Mutating a minibinder against the SOSS complex subunit B homolog

The target is the SOSS complex subunit B homolog from Spermatophyta.

Target sequence: MRRAIQLKDIVPAATNTVNTQFILLEKGSIAQDGKEMTCLALVADATASVHFQMWGSECKTFEPGNIIHLADGIFSYHKNNLVLRAGKRGKAEKVGEFTMLFVETPNMSEIRGARDPNNPKKFVQEATVSPHSKIFTPSR

Starting binder sequence: MSKEEREKIIQIIINHAKIMIYKIRKFERLKEENGEPDDEEIERFVRRAIKIMRSMEKLIEELEKSQ

In silico complex, binder last:
Amino acid sequence: MRRAIQLKDIVPAATNTVNTQFILLEKGSIAQDGKEMTCLALVADATASVHFQMWGSECKTFEPGNIIHLADGIFSYHKNNLVLRAGKRGKAEKVGEFTMLFVETPNMSEIRGARDPNNPKKFVQEATVSPHSKIFTPSR
Amino acid sequence: MSKEEREKIIQIIINHAKIMIYKIRKFERLKEENGEPDDEEIERFVRRAIKIMRSMEKLIEELEKSQ
């Protein structure tokens, strides 16, 4: 059995290296991108949340409360936002419902590297607040 | 059961409530965007809400039986 990594530990990369497991909290609106449906979702595990970009049948297959295992996923930028996705090579599948612990912060899609104004070669995280999703927040 | 196991089950119960809150908020947003839901949309919402509540009820029963 392949061991899943925690969401707090994912880093942006253009390669299919993410093996993880999370619970789906909320789905956004289904949209069309050419012939394919797309749908952004808020997902989480016990360490963090992140935006999961669904494509095609994923958009209708997964619903809130589903526990999803992602094999060979990609965490990278799409339209100025970091999103987690299966892509062509990865696979997302439902493995359970409801009984997974989760936290809503930090949201890994909202954690940004900013240049240190005193050292332009160094990136720092916005450190004063654990970011929450700006797309799926209760107050918004 | 151990203290840690009990605390984990309690947190999972709380998480069911959070998922329900997300569903309610989405339902309200769709009403604002699309107008009043039809009977089919209401039935689907209620059915899925009942599923969450039944899952939560089983966990509460496990806590009560494990004292």
């Amino acid at each position: 059995m392949r061991r899943a990594i925690q969401l707090k530990d994912i880093v942006p990369a253009a390669t299919n290296t993410v093996n993880t497991q999370f619970i789906l909290l909320e789905k956004g609106s289904i949209a069309q991108d050419g012939k394919e449906m797309t749908c952004l979702a808020l997902v989480a595990d016990a360490t963090a949340s992140v935006h999961f970009q669904m494509w095609g049948s994923e958009c209708k297959t997964f619903e809130p409360g589903n526990i999803i295992h992602l094999a060979d996923g990609i965490f990278s930028y799409h339209k100025n936002n970091l999103v987690l996705r299966a892509g062509k090579r990865g696979k997302a599948e439902k493995v359970g419902e409801f009984t997974m612990l989760f936290v809503e912060t930090p949201n890994m899609s909202e954690i940004r590297g900013a240049r240190d104004p005193n050292n332009p070669k160094k990136f720092v995280q916005e450190a004063t607040v654990s970011p929450h999703s700006k797309i799926f927040t209760p107050s918004r | 059961m151990s203290k840690e196991e009990r605390e984990k089950i309690i947190q999972i119960i709380i998480n069911h409530a959070k998922i329900m809150i997300y569903k309610i908020r989405k339902f309200e947003r769709l009403k604002e965007e699309n107008g009043e839901p039809d009977d089919e949309e209401i039935e689907r919402f209620v059915r899925r809400a009942i599923k969450i509540m039944r899952s939560m009820e089983k966990l509460i029963e496990e806590l009560e039986k494990s004292q």

All structures and binding outcomes here are computed predictions rather than measurements.

How does the binder with the mutation Y22R compare with the starting design?

Result: It is predicted to far outperform it. On the binder's first helix, Tyr22 lies against target Leu25, Glu26 and Leu42 and hydrogen-bonds to Glu104. Arg22 forms salt bridges with both glutamates, touches target Leu25 and Pro138, and hydrogen-bonds to the Thr137 backbone. A long, positive side chain seems well suited to this acidic pair. This variant becomes the reference, the design that further mutations build on and are compared with.

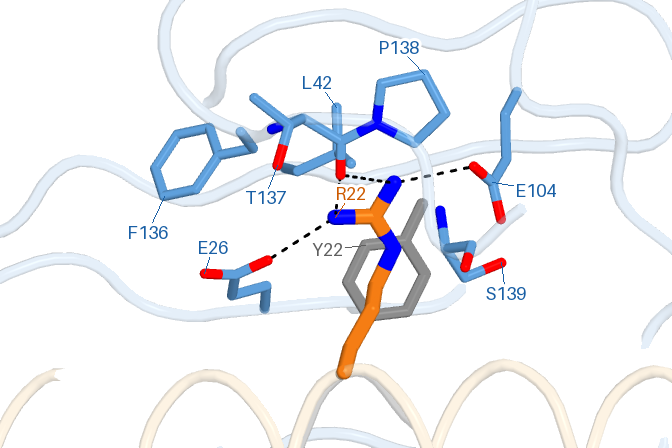
Y22R, with the old side chain gray, the new one orange and target residues, including Glu26, Glu104 and Thr137, blue. The close-ups each come from a single predicted structure, whose polar contacts are dashed; the text counts only contacts that most of the models share.

Is binding tighter or looser after R22V?

Result: Much looser, by prediction. Val22 touches only target Glu26. Short and uncharged, it loses both salt bridges, and new hydrogen bonds from binder Asn15 to the target backbone apparently cannot compensate.

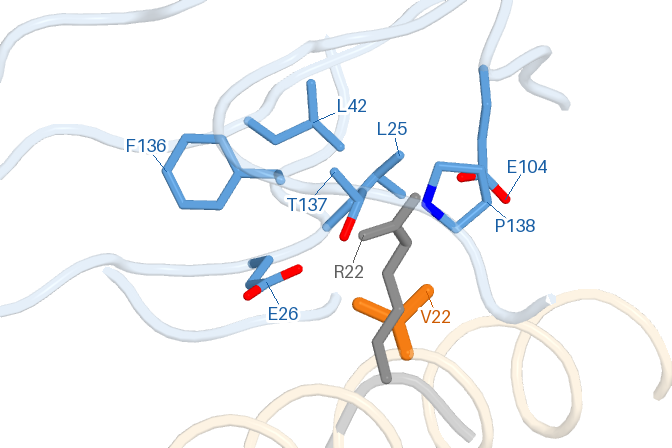
R22V beside target Leu25, Glu26 and Glu104.

What does I52Q do to binding?

Result: It impairs predicted binding. On the binder's second helix, both Ile52 and Gln52 meet target Phe98, but binder Ser55 loses contact with that ring. A polar amide is probably a poorer partner for the ring than a hydrocarbon. Ile52 stays.

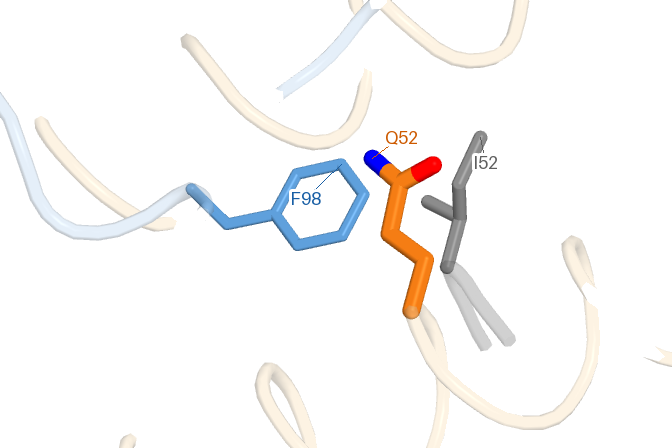
I52Q beside target Phe98.

Does R22G make the binder stickier?

Result: No, it is expected to be far less sticky. The variant cannot be placed reliably on the target, so its contacts are unknown. Glycine has no side chain to reach the target's glutamates, and it may also destabilize the helix.

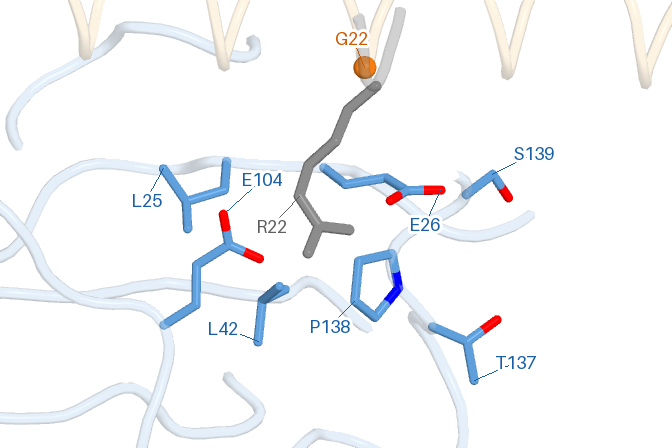
R22G with target Glu26, Glu104 and Pro138.

If we introduce I12R and K51M together, does binding go down?

Result: Yes, predicted binding drops, and the binder sits differently. Binder Ile12 rests against target Thr99 and Leu101, whereas Arg12 hydrogen-bonds to Thr99. Binder Met51 meets target Ile23 and Leu25, removing a like-charge pairing with Lys94 but also a salt bridge to Glu97. Either mutation could be responsible, and neither is kept.

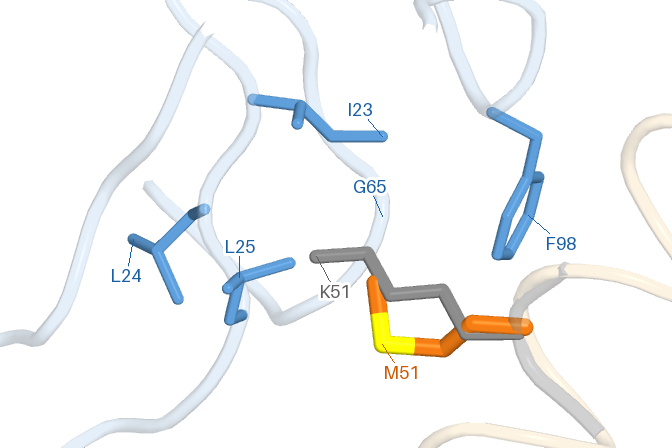
K51M near target Ile23, Leu25 and Phe98, with the old binder laid onto the new pose.

How does R22T fare against the reference?

Result: It probably falls far short. No dependable bound arrangement emerges. Threonine is short and neutral, so it presumably cannot span target Glu26 and Glu104 as arginine does.

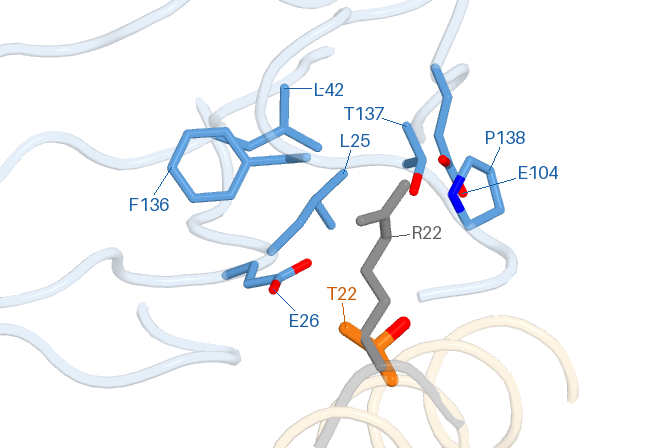
R22T with target Glu26, Glu104 and Thr137.

Does R22H tighten or loosen binding?

Result: It loosens modelled binding. His22 hydrogen-bonds to target Glu26 and Glu104, but the salt bridges and the contacts with Leu25, Thr137 and Pro138 are gone. Bonding to both glutamates may explain why histidine, though mostly neutral, costs less than valine, glycine or threonine. Arg22 stays.

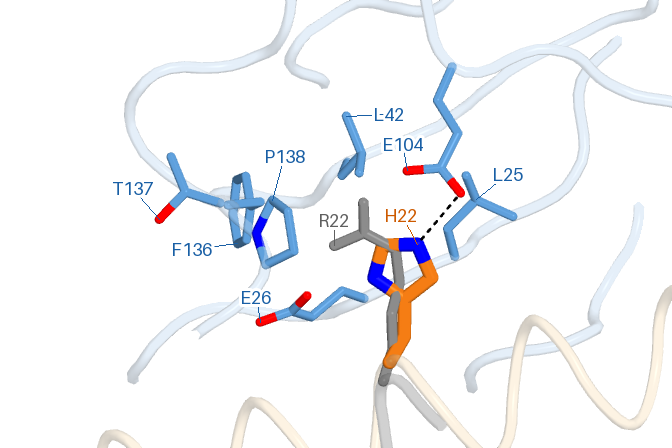
R22H beside target Leu25, Glu26 and Glu104.

What effect does I52L have?

Result: It enhances predicted binding. Leu52 sits against target Phe98 as Ile52 does, and binder Lys51 now also presses against target Glu97. Leucine may fit the ring better, and it generally favors helices more, but the contacts alone do not settle the reason. The reference now carries Y22R and I52L.

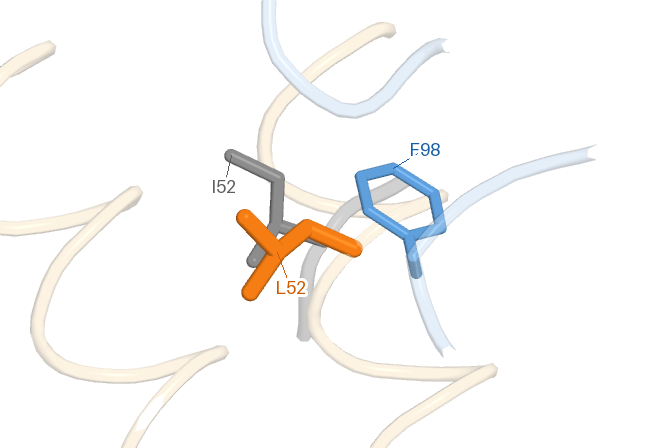
I52L next to target Phe98.

Is the binder stickier with Q11R?

Result: No, it is predicted to be about equally sticky. Both side chains lean on target Leu101 from the first helix, and the added charge gains no partner. The reference keeps Gln11.

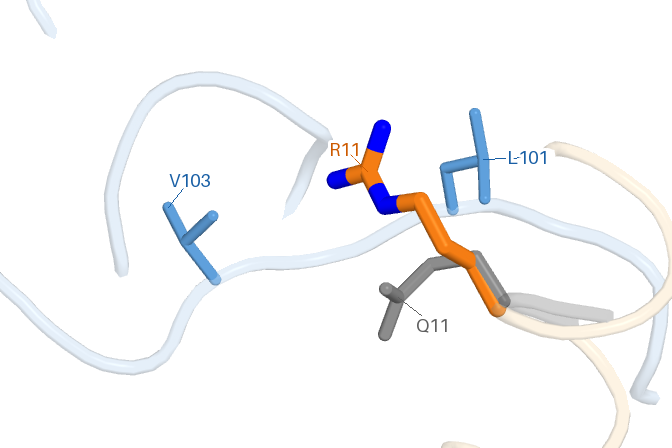
Q11R with target Leu101 and Val103.

Does binding fall if we introduce H16D?

Result: Yes, computed binding falls steeply. His16, on the binder's first helix, lies against target Phe98, whereas Asp16 only grazes Phe98 and Thr99. Binder Lys18 also loses target Phe102. A short, negative side chain is probably a poor cover for an aromatic surface, and a new salt bridge from binder Arg44 to target Glu63 does not rescue it.

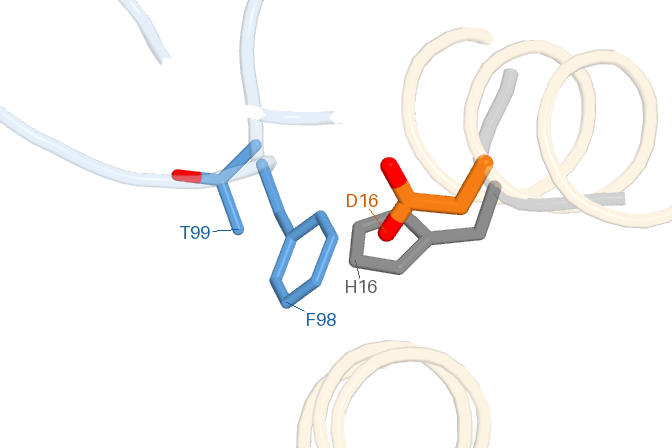
H16D beside target Phe98 and Thr99.

How does the pair I19W and R22F compare with the reference?

Result: It probably does far worse. In the reference, binder Ile19 contacts target Leu25 and Phe102, a helical turn from binder Arg22. The variant has no trustworthy placement. Tryptophan may be too bulky, and phenylalanine cannot form salt bridges, but this round cannot separate the two effects.

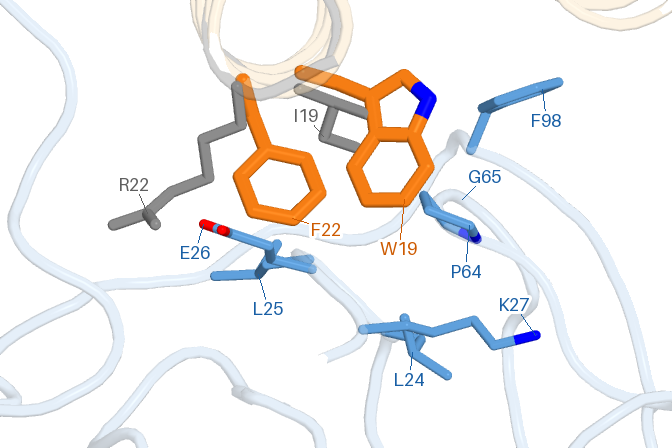
R22F and I19W near target Leu25, Glu26 and Phe98, with the variant laid onto the earlier design's pose.

Tighter or looser with R22S?

Result: Far looser, the prediction says. Where this variant would sit is uncertain. Serine can hydrogen-bond, but it likely lacks the reach, as well as the charge, to replace arginine between the target's glutamates.

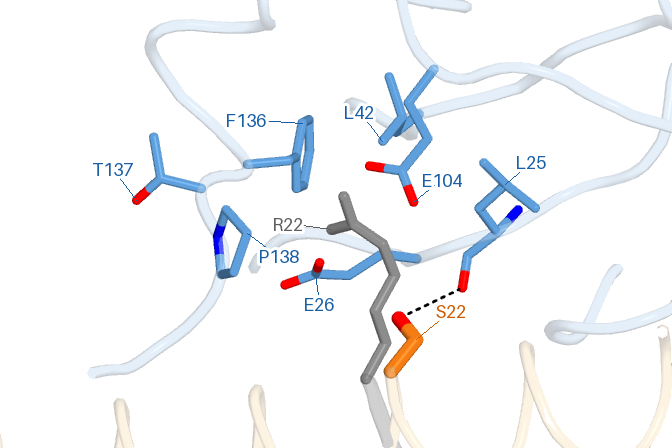
R22S with target Glu26, Glu104 and Phe136.

What do I19V and L52K together do to binding?

Result: They greatly impair predicted binding. The smaller Val19 meets target Pro64 and Phe98 in place of Leu25 and Phe102, while binder Lys52 hardly reaches target Phe98. Binder Lys8 and Ile12 also lose target Leu101. Disturbed nonpolar packing is a plausible cause, though this round alone cannot assign it to either mutation.

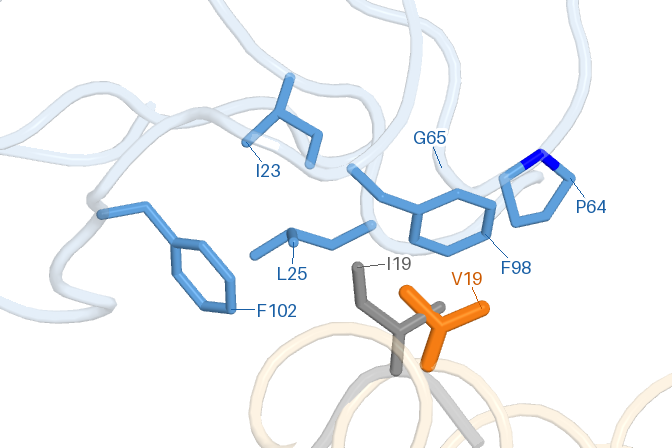
I19V among target Leu25, Pro64, Phe98 and Phe102.

Does L52K alone make the binder stickier?

Result: No, it is modelled as far less sticky. Lys52 again gives up most of leucine's contact with target Phe98. Binder Ile19 shifts from target Phe102 to Phe98, and the same Leu101 contacts disappear. A charge beside the Phe98 ring seems poorly tolerated. Since L52K is enough for a large loss, the effect of I19V remains unknown.

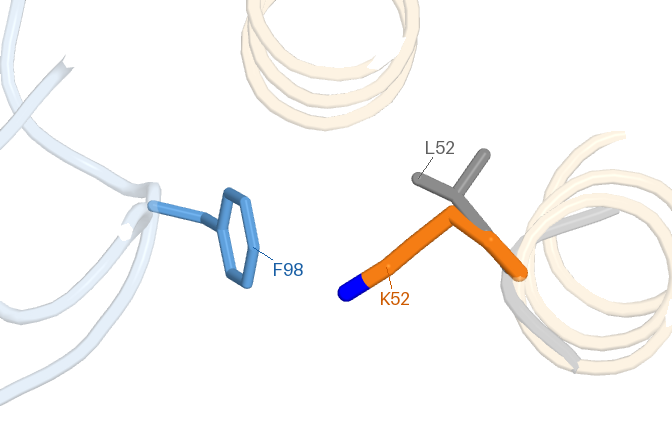
L52K beside target Phe98, with the old binder laid onto the new pose.

If we make R22Q and R25Y, does binding go down?

Result: Yes, it is predicted to drop sharply. In the reference, binder Arg25 hydrogen-bonds to the backbone of target Pro138 and touches Ser139. The variant's position is too uncertain to read contacts from. Removing two positive charges near the target's glutamates may explain the loss, but each mutation's share is unclear.

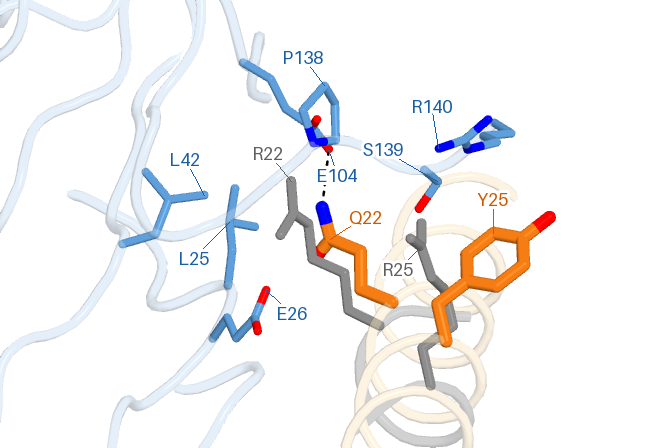
R22Q and R25Y with target Glu26, Glu104, Pro138 and Ser139.

How does the binder with I12L and R48F measure up to the reference?

Result: It probably outperforms it. Leu12 keeps the contacts with target Thr99 and Leu101 and adds Met100. On the binder's second helix, Phe48 trades a salt bridge with target Glu63 for packing against Pro64 and Phe98. Binder Lys51 now packs against target Phe98 rather than Glu97, keeps its salt bridge to the latter, and is clear of target Lys94. Broader nonpolar contact may explain the gain, though neither mutation can be credited alone. Both are kept.

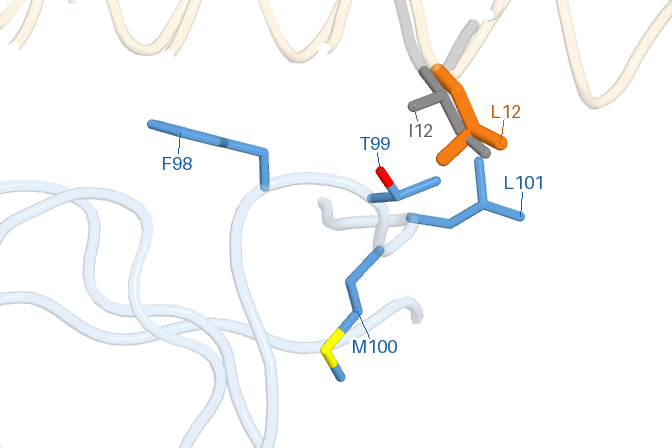
I12L beside target Thr99, Met100 and Leu101.

The best design overall carries I12L, Y22R, R48F and I52L. It is predicted to bind far better than the start, and its interface is modelled with confidence.

Final binder sequence: MSKEEREKIIQLIINHAKIMIRKIRKFERLKEENGEPDDEEIERFVRFAIKLMRSMEKLIEELEKSQ

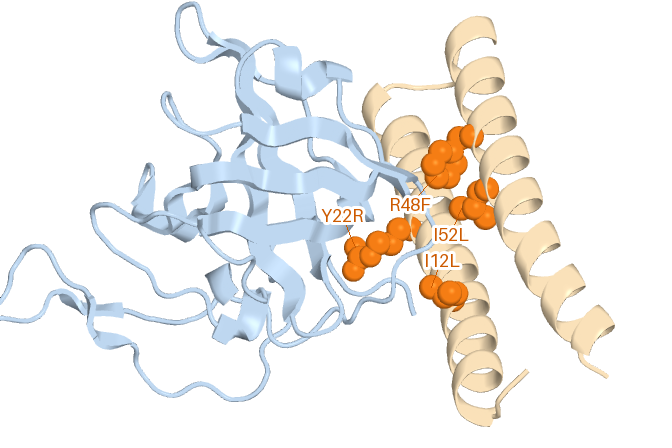
The whole final complex, with the target pale blue, the binder pale orange and side chains that differ from the start as orange spheres.

The predictions favor arginine at binder position 22, where its length and charge let it pair with target Glu26 and Glu104 and reach the Thr137 backbone. Histidine does worse, and tyrosine, valine, threonine, serine and glycine do far worse. Nearby, binder Arg25 and Lys26 hydrogen-bond to the target backbone, and binder Arg29 also pairs with target Glu26.

They also favor nonpolar and ring-shaped side chains over the target loop from Phe98 to Phe102. Binder His16 and Leu52 cover target Phe98, with leucine preferred to isoleucine at 52, and binder Ile19 meets target Phe102. Binder Leu12 and Phe48 are favored as a pair, while position 11 accepts glutamine or arginine. The predictions argue against shortening or neutralizing binder Arg22, and against bringing aspartate at 16, or glutamine or lysine at 52, up to the target's Phe98 ring.